Tuning a nanobody against a WGR domain-containing protein from Aliarcobacter lanthieri

Target, possibly one domain of the protein: MTVVLKKSVNKNERYYNISILANLFGDYIVERIFGNTRYSSPTGHLKSIFTNKKEAYSYLEKILSSKIKKGYKIFSSSIDTNYEHKRNI

Starting nanobody: QVKLEESGGGLVQAGGSLRLSCAASGRTSSIFLLGWFRQTPGKERELVAAIITKDGYTHYADSVKGRFTISRDNAKSTVYLQMNSLKPEDTAVYYCAALFSESFQWYWGPGTQVTVSS

The two are predicted to dock like this:
């Protein structure tokens, strides 16, 4: 489950990818990978581990809100579904 | 669960205007972000405009700033996209989208076609 954020400043494009994964031990890992799209390697890679699902998603919401307010634009994640004429799940 | 229903799409000449509406129903209190994406064939969906539901903060893609305005009727959980000064490159399927805070998953409307002729 990943949300991709991008921000352009002149000729530079920065990215900020946020994902959440549950591991086999029941922990929730919030992973943040960010950098400049010009380079093949990210400039930062952070992991935060939560034993509580609610805390993990609250953390994600806080980060996402902060980045949107700083001018990052949301791109659709690769997780996707087109729910055309279907009920939400 | 959330149901999203769009309306207002259609064919319009360049320079014209359209207003899109999206009615959200169901568990709308769990929506973190509500807004509009658009997609052309062969490309990823791109954000057009969105509102953060808790504080009403609005956000726009650079390509639509000054031309498009997003607004919200909080009483009805309806979001609107006023599209002015339309260009042929605005031609796309426009999707209402909601990001759920509990699951961090996107919910999408069925989409509405906007076609801008030159």
């Amino acid at each position: 489950m990943t949300v991709v954020l991008k921000k352009s400043v002149n000729k530079n494009e920065r990215y900020y990818n946020i994902s959440i994964l549950a591991n086999l031990f029941g922990d929730y890992i919030v992973e943040r990978i960010f950098g400049n799209t010009r380079y093949s390697s990210p400039t930062g890679h952070l992991k935060s581990i939560f034993t509580n699902k609610k805390e993990a998603y609250s953390y994600l919401e806080k980060i996402l809100s902060s980045k949107i307010k700083k001018g990052y634009k949301i791109f659709s994640s690769s997780i996707d579904t087109n729910y055309e004429h279907k009920r939400n799940i | 669960q959330v149901k999203l229903e769009e309306s207002g799409g259609g064919l319009v000449q360049a320079g014209g205007s359209l207003r899109l509406s999206c009615a959200a129903s169901g568990r709308t209190s769990s929506i973190f972000l509500l807004g509009w994406f658009r997609q052309t064939p062969g490309k990823e969906r791109e954000l057009v405009a969105a509102i953060i539901t808790k504080d009403g903060y609005t956000h726009y893609a650079d390509s639509v700033k000054g031309r498009f305005t997003i607004s919200r009727d909080n009483a009805k959980s309806t979001v609107y996209l006023q599209m002015n000064s339309l260009k042929p490159e605005d031609t796309a399927v426009y999707y209402c989208a909601a990001l759920f805070s509990e699951s961090f998953q996107w919910y999408w409307g069925p989409g509405t076609q906007v076609t801008v002729s030159s």

The site combines a target helix, bearing hydrophobic Leu60, Leu64 and Ile68 beside charged Glu61 and Lys69, with strand residues including Met1, Val3 and Ile74. Numbering runs sequentially along each chain rather than by an antibody scheme, and every swap is in the nanobody. All structures and all gains or losses in binding are computed, and none has been checked by experiment.

1. How does I52T/S101A fare, given that Ile52 in CDR2 rests on target Ser65 and Ile68, while Ser101 in CDR3 grazes target Tyr57 and Glu61? Prediction: It ranks lower than the start, which remains the running best. No reliable pose emerges. Polar threonine may cover Ile68 less well, though either swap could be responsible.

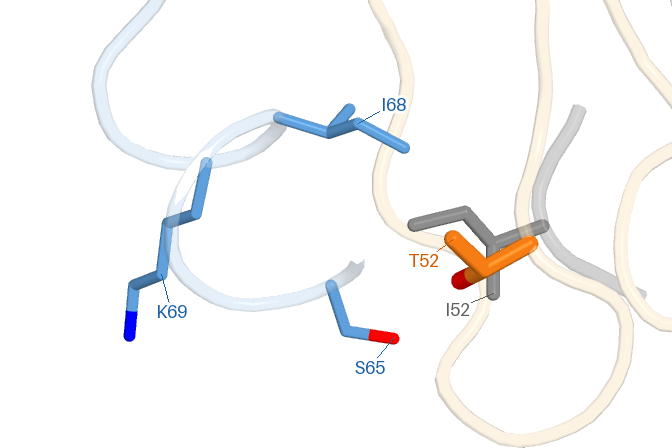
I52T beside target Ser65, Ile68 and Lys69, with the old side chain gray, the new one orange and target residues blue. The close-ups each come from a single predicted structure, whose polar contacts are dashed; a bond that most other predictions lack is treated as absent in the text.

2. What comes of L33V/E102Y, where Leu33 in CDR1 contacts target Ile74 and Glu102 in CDR3 brushes target Lys53 and Tyr57? Prediction: The variant underperforms the start in silico. Its placement is uncertain; the shorter valine may fall short of Ile74, or the tyrosine may be too bulky.

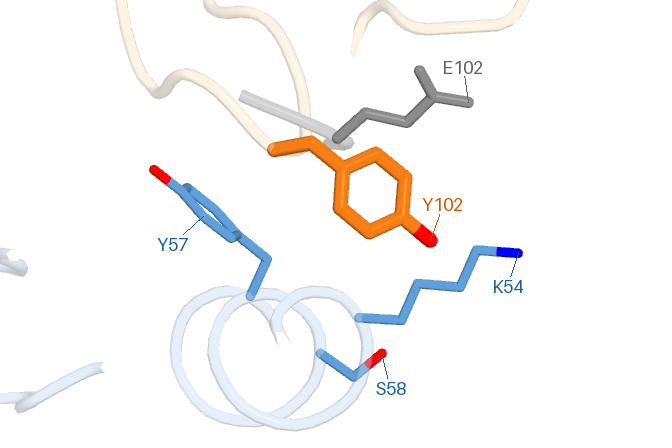
E102Y near target Lys54, Tyr57 and Ser58.

3. In CDR2, Ile52 meets target Ser65 and Ile68, and Asp55 forms a salt bridge with target Lys69. What does I52L/D55G do? Prediction: The pair ranks below the start. No dependable binding mode is found. Glycine cannot keep the salt bridge, which plausibly contributes.

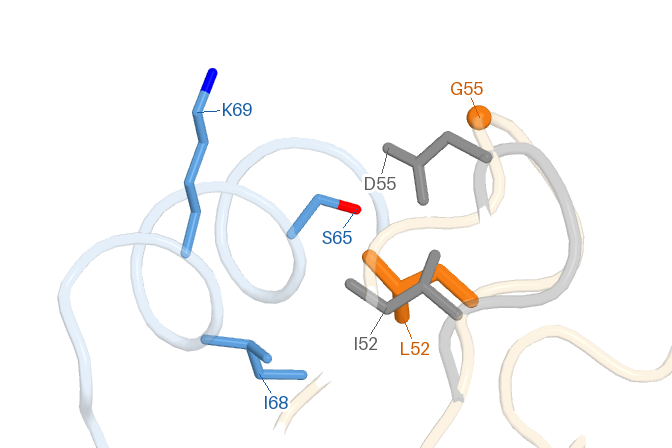
I52L/D55G with target Ser65, Ile68 and Lys69.

4. What about F32W/D55W, which replaces the CDR1 ring lying on target Glu61, Leu64 and Ser65, along with the aspartate paired with target Lys69? Prediction: It underperforms the start in silico. The complex is not modelled with confidence, and the lost charge or crowding by either tryptophan could be why.

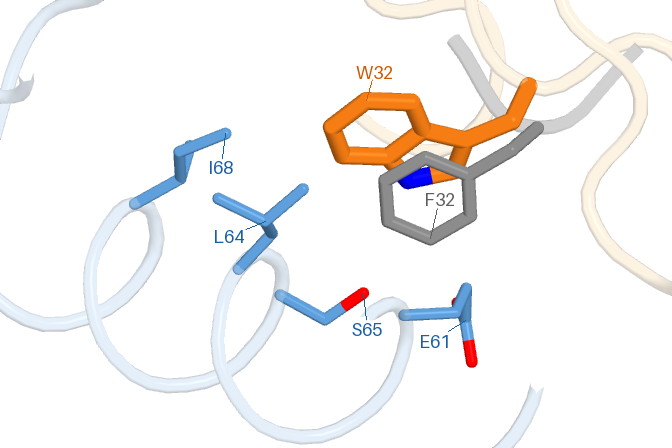
F32W against target Glu61, Leu64, Ser65 and Ile68.

5. In CDR3, Ser101 only skims target Tyr57 and Glu61, and Trp106 leans on target Ile74. How does S101R/W106L compare? Prediction: It ranks far higher than the start and becomes the running best. Arg101 forms a salt bridge with Glu61, and Leu106 lies against target Ser76 and Ser77. The nanobody shifts, bringing its Phe32, Glu44 and Leu47 onto target Ile68, Phe75 and Lys73, respectively. The charge pair and the slimmer side chain may together allow a closer fit, but their effects cannot be separated.

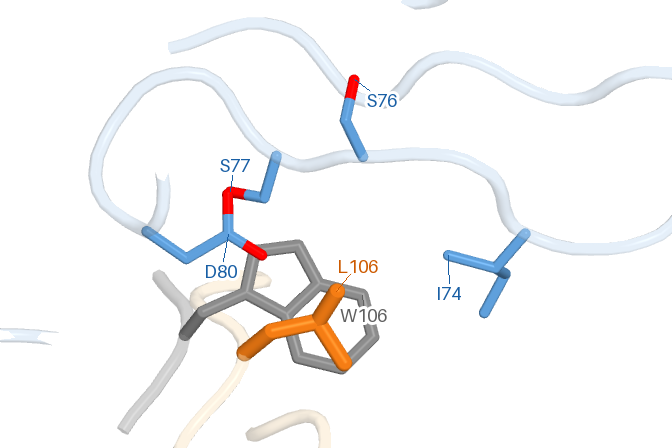
W106L among target Ile74, Ser76, Ser77 and Asp80.

6. Phe104 in CDR3 nestles among target Met1, Tyr57, Leu60, Glu61 and Leu64 and makes a backbone hydrogen bond to target Ser77, while Leu106 touches target Ser76 and Ser77. What follows from F104Y/L106I? Prediction: The variant ranks far lower than the running best. It has no trustworthy pose. A hydroxyl may be costly in that largely nonpolar pocket, and isoleucine's branching near the backbone may fit the strand poorly.

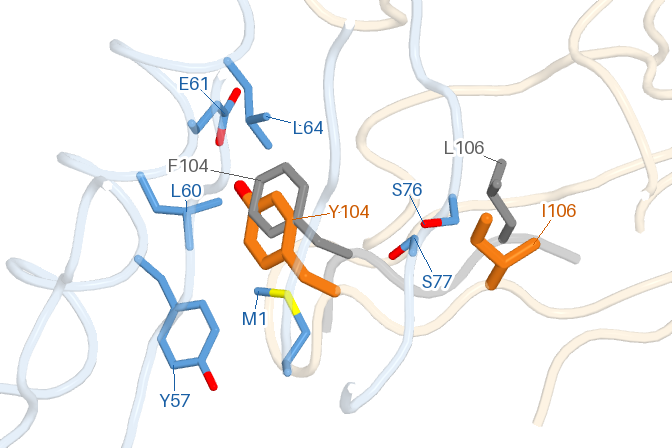
F104Y/L106I with target Met1, Tyr57, Leu60, Leu64, Ser76 and Ser77.

7. What happens when I52E alone replaces the isoleucine resting on target Ser65 and Ile68? Prediction: It underperforms the running best in silico by a wide margin. The nanobody cannot be placed reliably, probably because a carboxylate is hard to bury against Ile68, even with target Lys69 nearby.

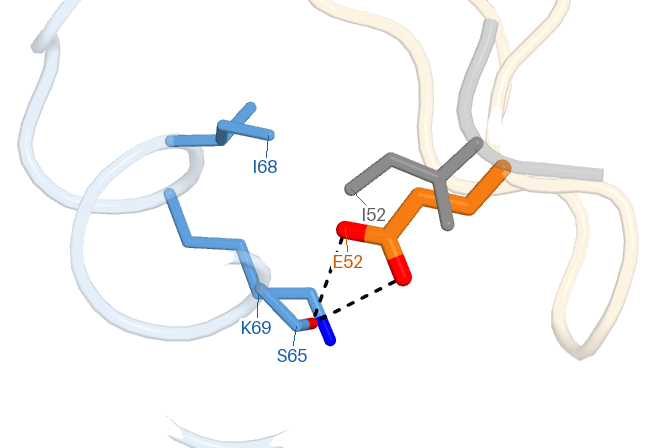
I52E beside target Ser65, Ile68 and Lys69.

8. How does I52L/Y107I do, reshaping the same contact with target Ser65 and Ile68 and replacing a CDR3 tyrosine that has no lasting target partner? Prediction: It ranks lower than the running best. Leu52 only grazes target Ser65, Ile68 and Lys69, although the nanobody's His59 picks up target Gly71 and Lys73. The looser contact suggests that isoleucine's shape matters, but Y107I may share the blame.

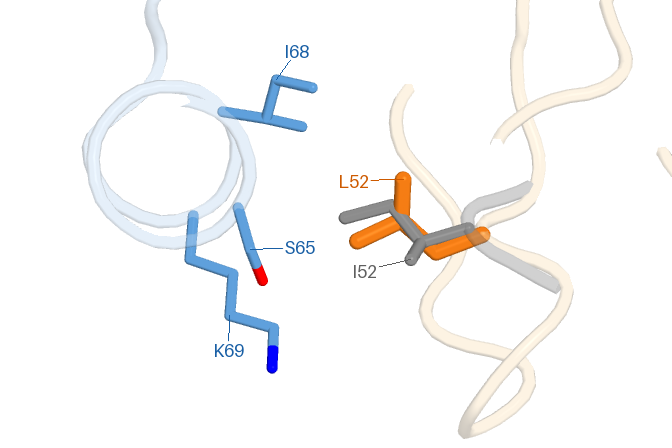
I52L facing target Ser65, Ile68 and Lys69.

9. Arg101 pairs with target Glu61, and Leu106 covers target Ser76 and Ser77. Where does R101F/L106G land? Prediction: It ranks far below the running best. No convincing pose appears. Phenylalanine cannot form the salt bridge and glycine has no side chain to pack, so both losses may count.

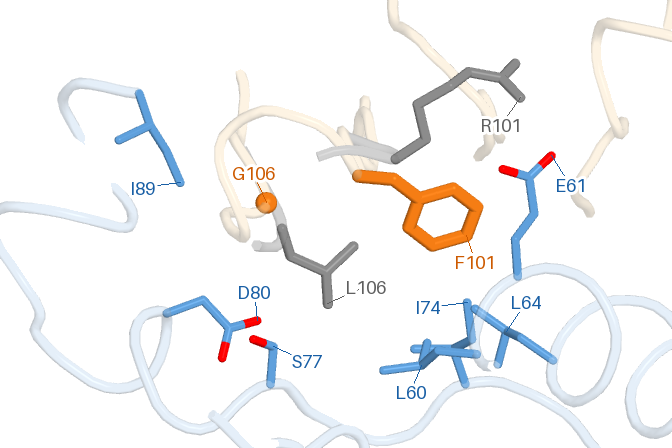
R101F/L106G laid onto the earlier design's pose, near target Glu61, Leu64, Ile74 and Ser77.

10. What is the effect of D55Q, which puts a neutral amide in place of the charge paired with target Lys69? Prediction: This single swap greatly underperforms the running best in silico. The binding geometry becomes uncertain. Since glutamine is still polar, the position seems to need aspartate's charge, its shorter reach, or both.

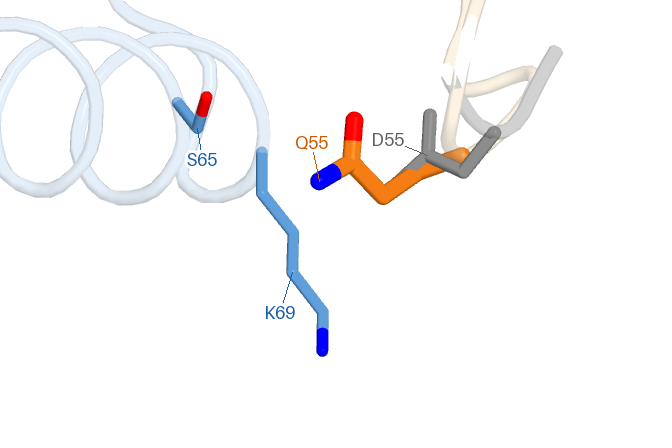
D55Q near target Ser65 and Lys69.

11. Ile31 in CDR1 makes no consistent contact with the target. How does I31T fare? Prediction: It ranks lower than the running best. Thr31 likewise finds no steady partner, while the nanobody's His59 gains a contact with target Lys73. These contacts do not explain the drop.

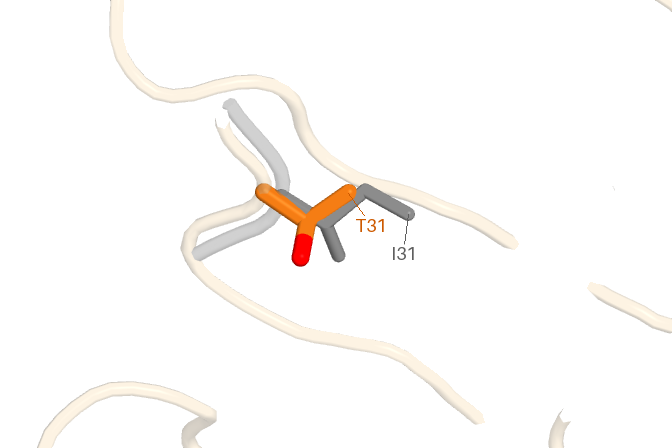
I31T, with no target residue close enough to draw.

12. Thr53 in CDR2 has no regular target partner, and Gln105 in CDR3 touches target Ile79. What does T53W/Q105L bring? Prediction: It outperforms the running best in silico and takes its place. Leu105 spans target Ser78 and Ile79, and the nanobody's Leu106 gains a backbone hydrogen bond to target Ser77. Nonpolar leucine plausibly suits Ile79 better than glutamine does. Trp53 makes no lasting contact, though it could help indirectly.

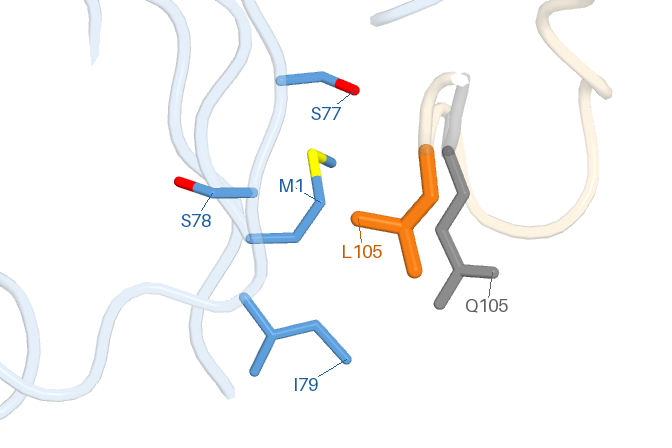
Q105L with target Met1, Ser77, Ser78 and Ile79.

13. The nanobody's own Tyr57, in CDR2, lies across target Ile68 and Lys69, while Leu105 meets target Ser78 and Ile79. What about Y57G/L105Y? Prediction: The variant ranks far lower than the running best. Its pose is unresolved. Glycine probably uncovers the helix and loosens CDR2, and tyrosine may be too large beside the strand.

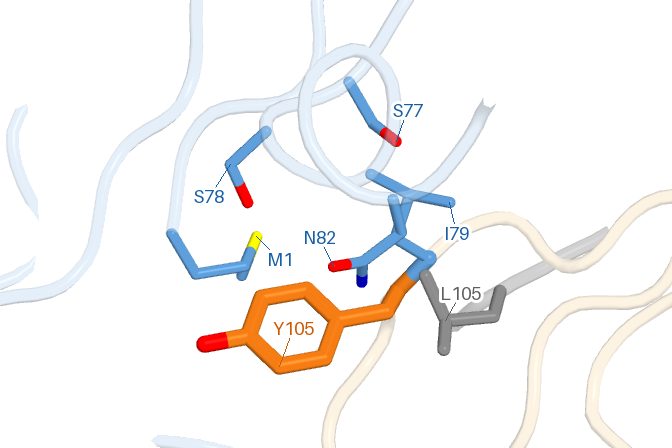
L105Y near target Met1, Ser77, Ser78, Ile79 and Asn82.

14. What does E102S do to a CDR3 position that lightly brushes target Tyr57? Prediction: It ranks about level with the running best, which keeps Glu102. Ser102 makes the same glancing contact, suggesting that the charge here adds little.

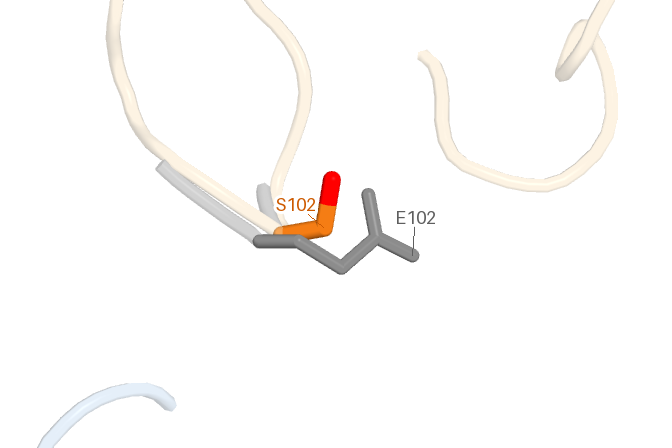
E102S, with no target residue near enough to show.

15. Phe32 covers target Glu61, Leu64, Ser65 and Ile68, and the nanobody's Tyr57 covers target Ile68 and Lys69. How does F32M/Y57R compare? Prediction: In silico, it heavily underperforms the running best. No reliable arrangement is found. Losing both rings may weaken packing on the helix, and arginine could repel Lys69.

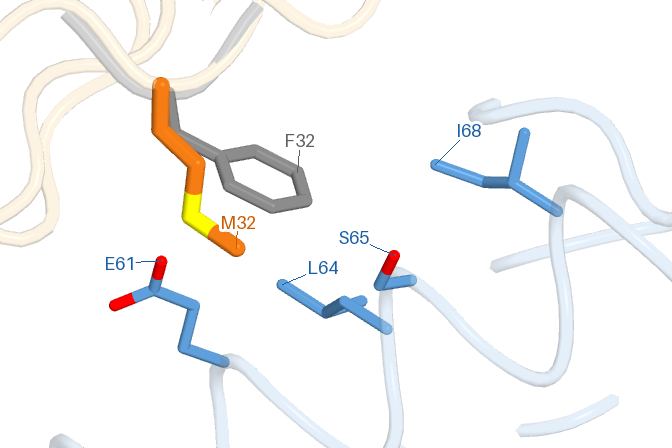
F32M laid onto the earlier design's pose, beside target Glu61, Leu64, Ser65 and Ile68.

16. Leu99 in CDR3 sits against target Ile74. What comes of L99M? Prediction: It ranks higher and becomes the running best. Met99 keeps Ile74 and also reaches target Val3, so its longer, flexible side chain probably fills nonpolar space that leucine leaves open.

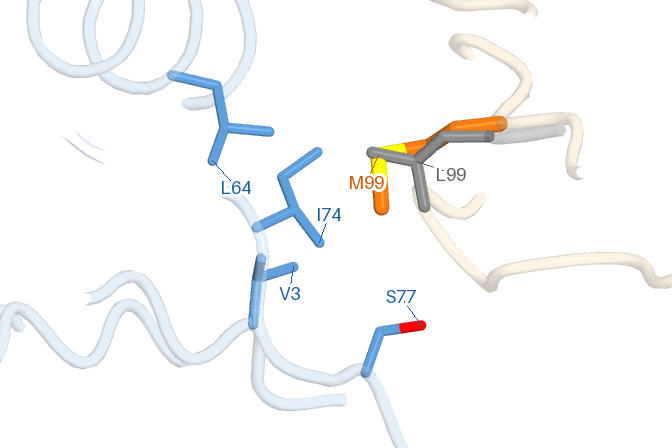
L99M among target Val3, Leu64, Ile74 and Ser77.

The best design overall carries T53W/L99M/S101R/Q105L/W106L. It ranks far higher than the start in silico, and its interface is predicted with confidence.

Final nanobody: QVKLEESGGGLVQAGGSLRLSCAASGRTSSIFLLGWFRQTPGKERELVAAIIWKDGYTHYADSVKGRFTISRDNAKSTVYLQMNSLKPEDTAVYYCAAMFRESFLLYWGPGTQVTVSS

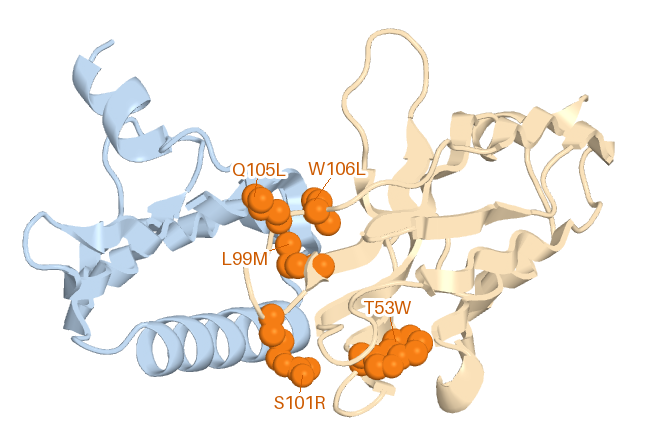
The whole final complex, with the target pale blue, the nanobody pale orange and side chains that differ from the start as orange spheres.

What does this target want from a binder? Along the target helix, the predictions favor keeping the nanobody's aromatic Phe32 and Tyr57, branched Ile52 against target Ile68, and acidic Asp55 opposite target Lys69. They also favor Phe104 in the pocket around target Leu60 and Leu64, and Arg101 beside target Glu61, although the final model shows that pair in contact without a salt bridge.

On the target strands, they favor aliphatic side chains from CDR3: Met99 reaching target Val3 and Ile74, and Leu105 and Leu106 lying along target Ser76 to Ile79, supported by backbone hydrogen bonds to Ser77. The nanobody's framework residues Phe37, Glu44 and Leu47 cover target Lys73 to Phe75. Arg101, the two CDR3 leucines and Trp53 all arrive in paired swaps, so their individual worth is uncertain.

The clearest things to avoid are a negative charge at nanobody position 52 and a neutral replacement for Asp55. Variants that alter the rings at 32, 57 or 104 also rank lower, though always with a second swap. Position 102 tolerates serine, but the result at Ile31 warns that a residue without steady target contact can still matter to predicted binding.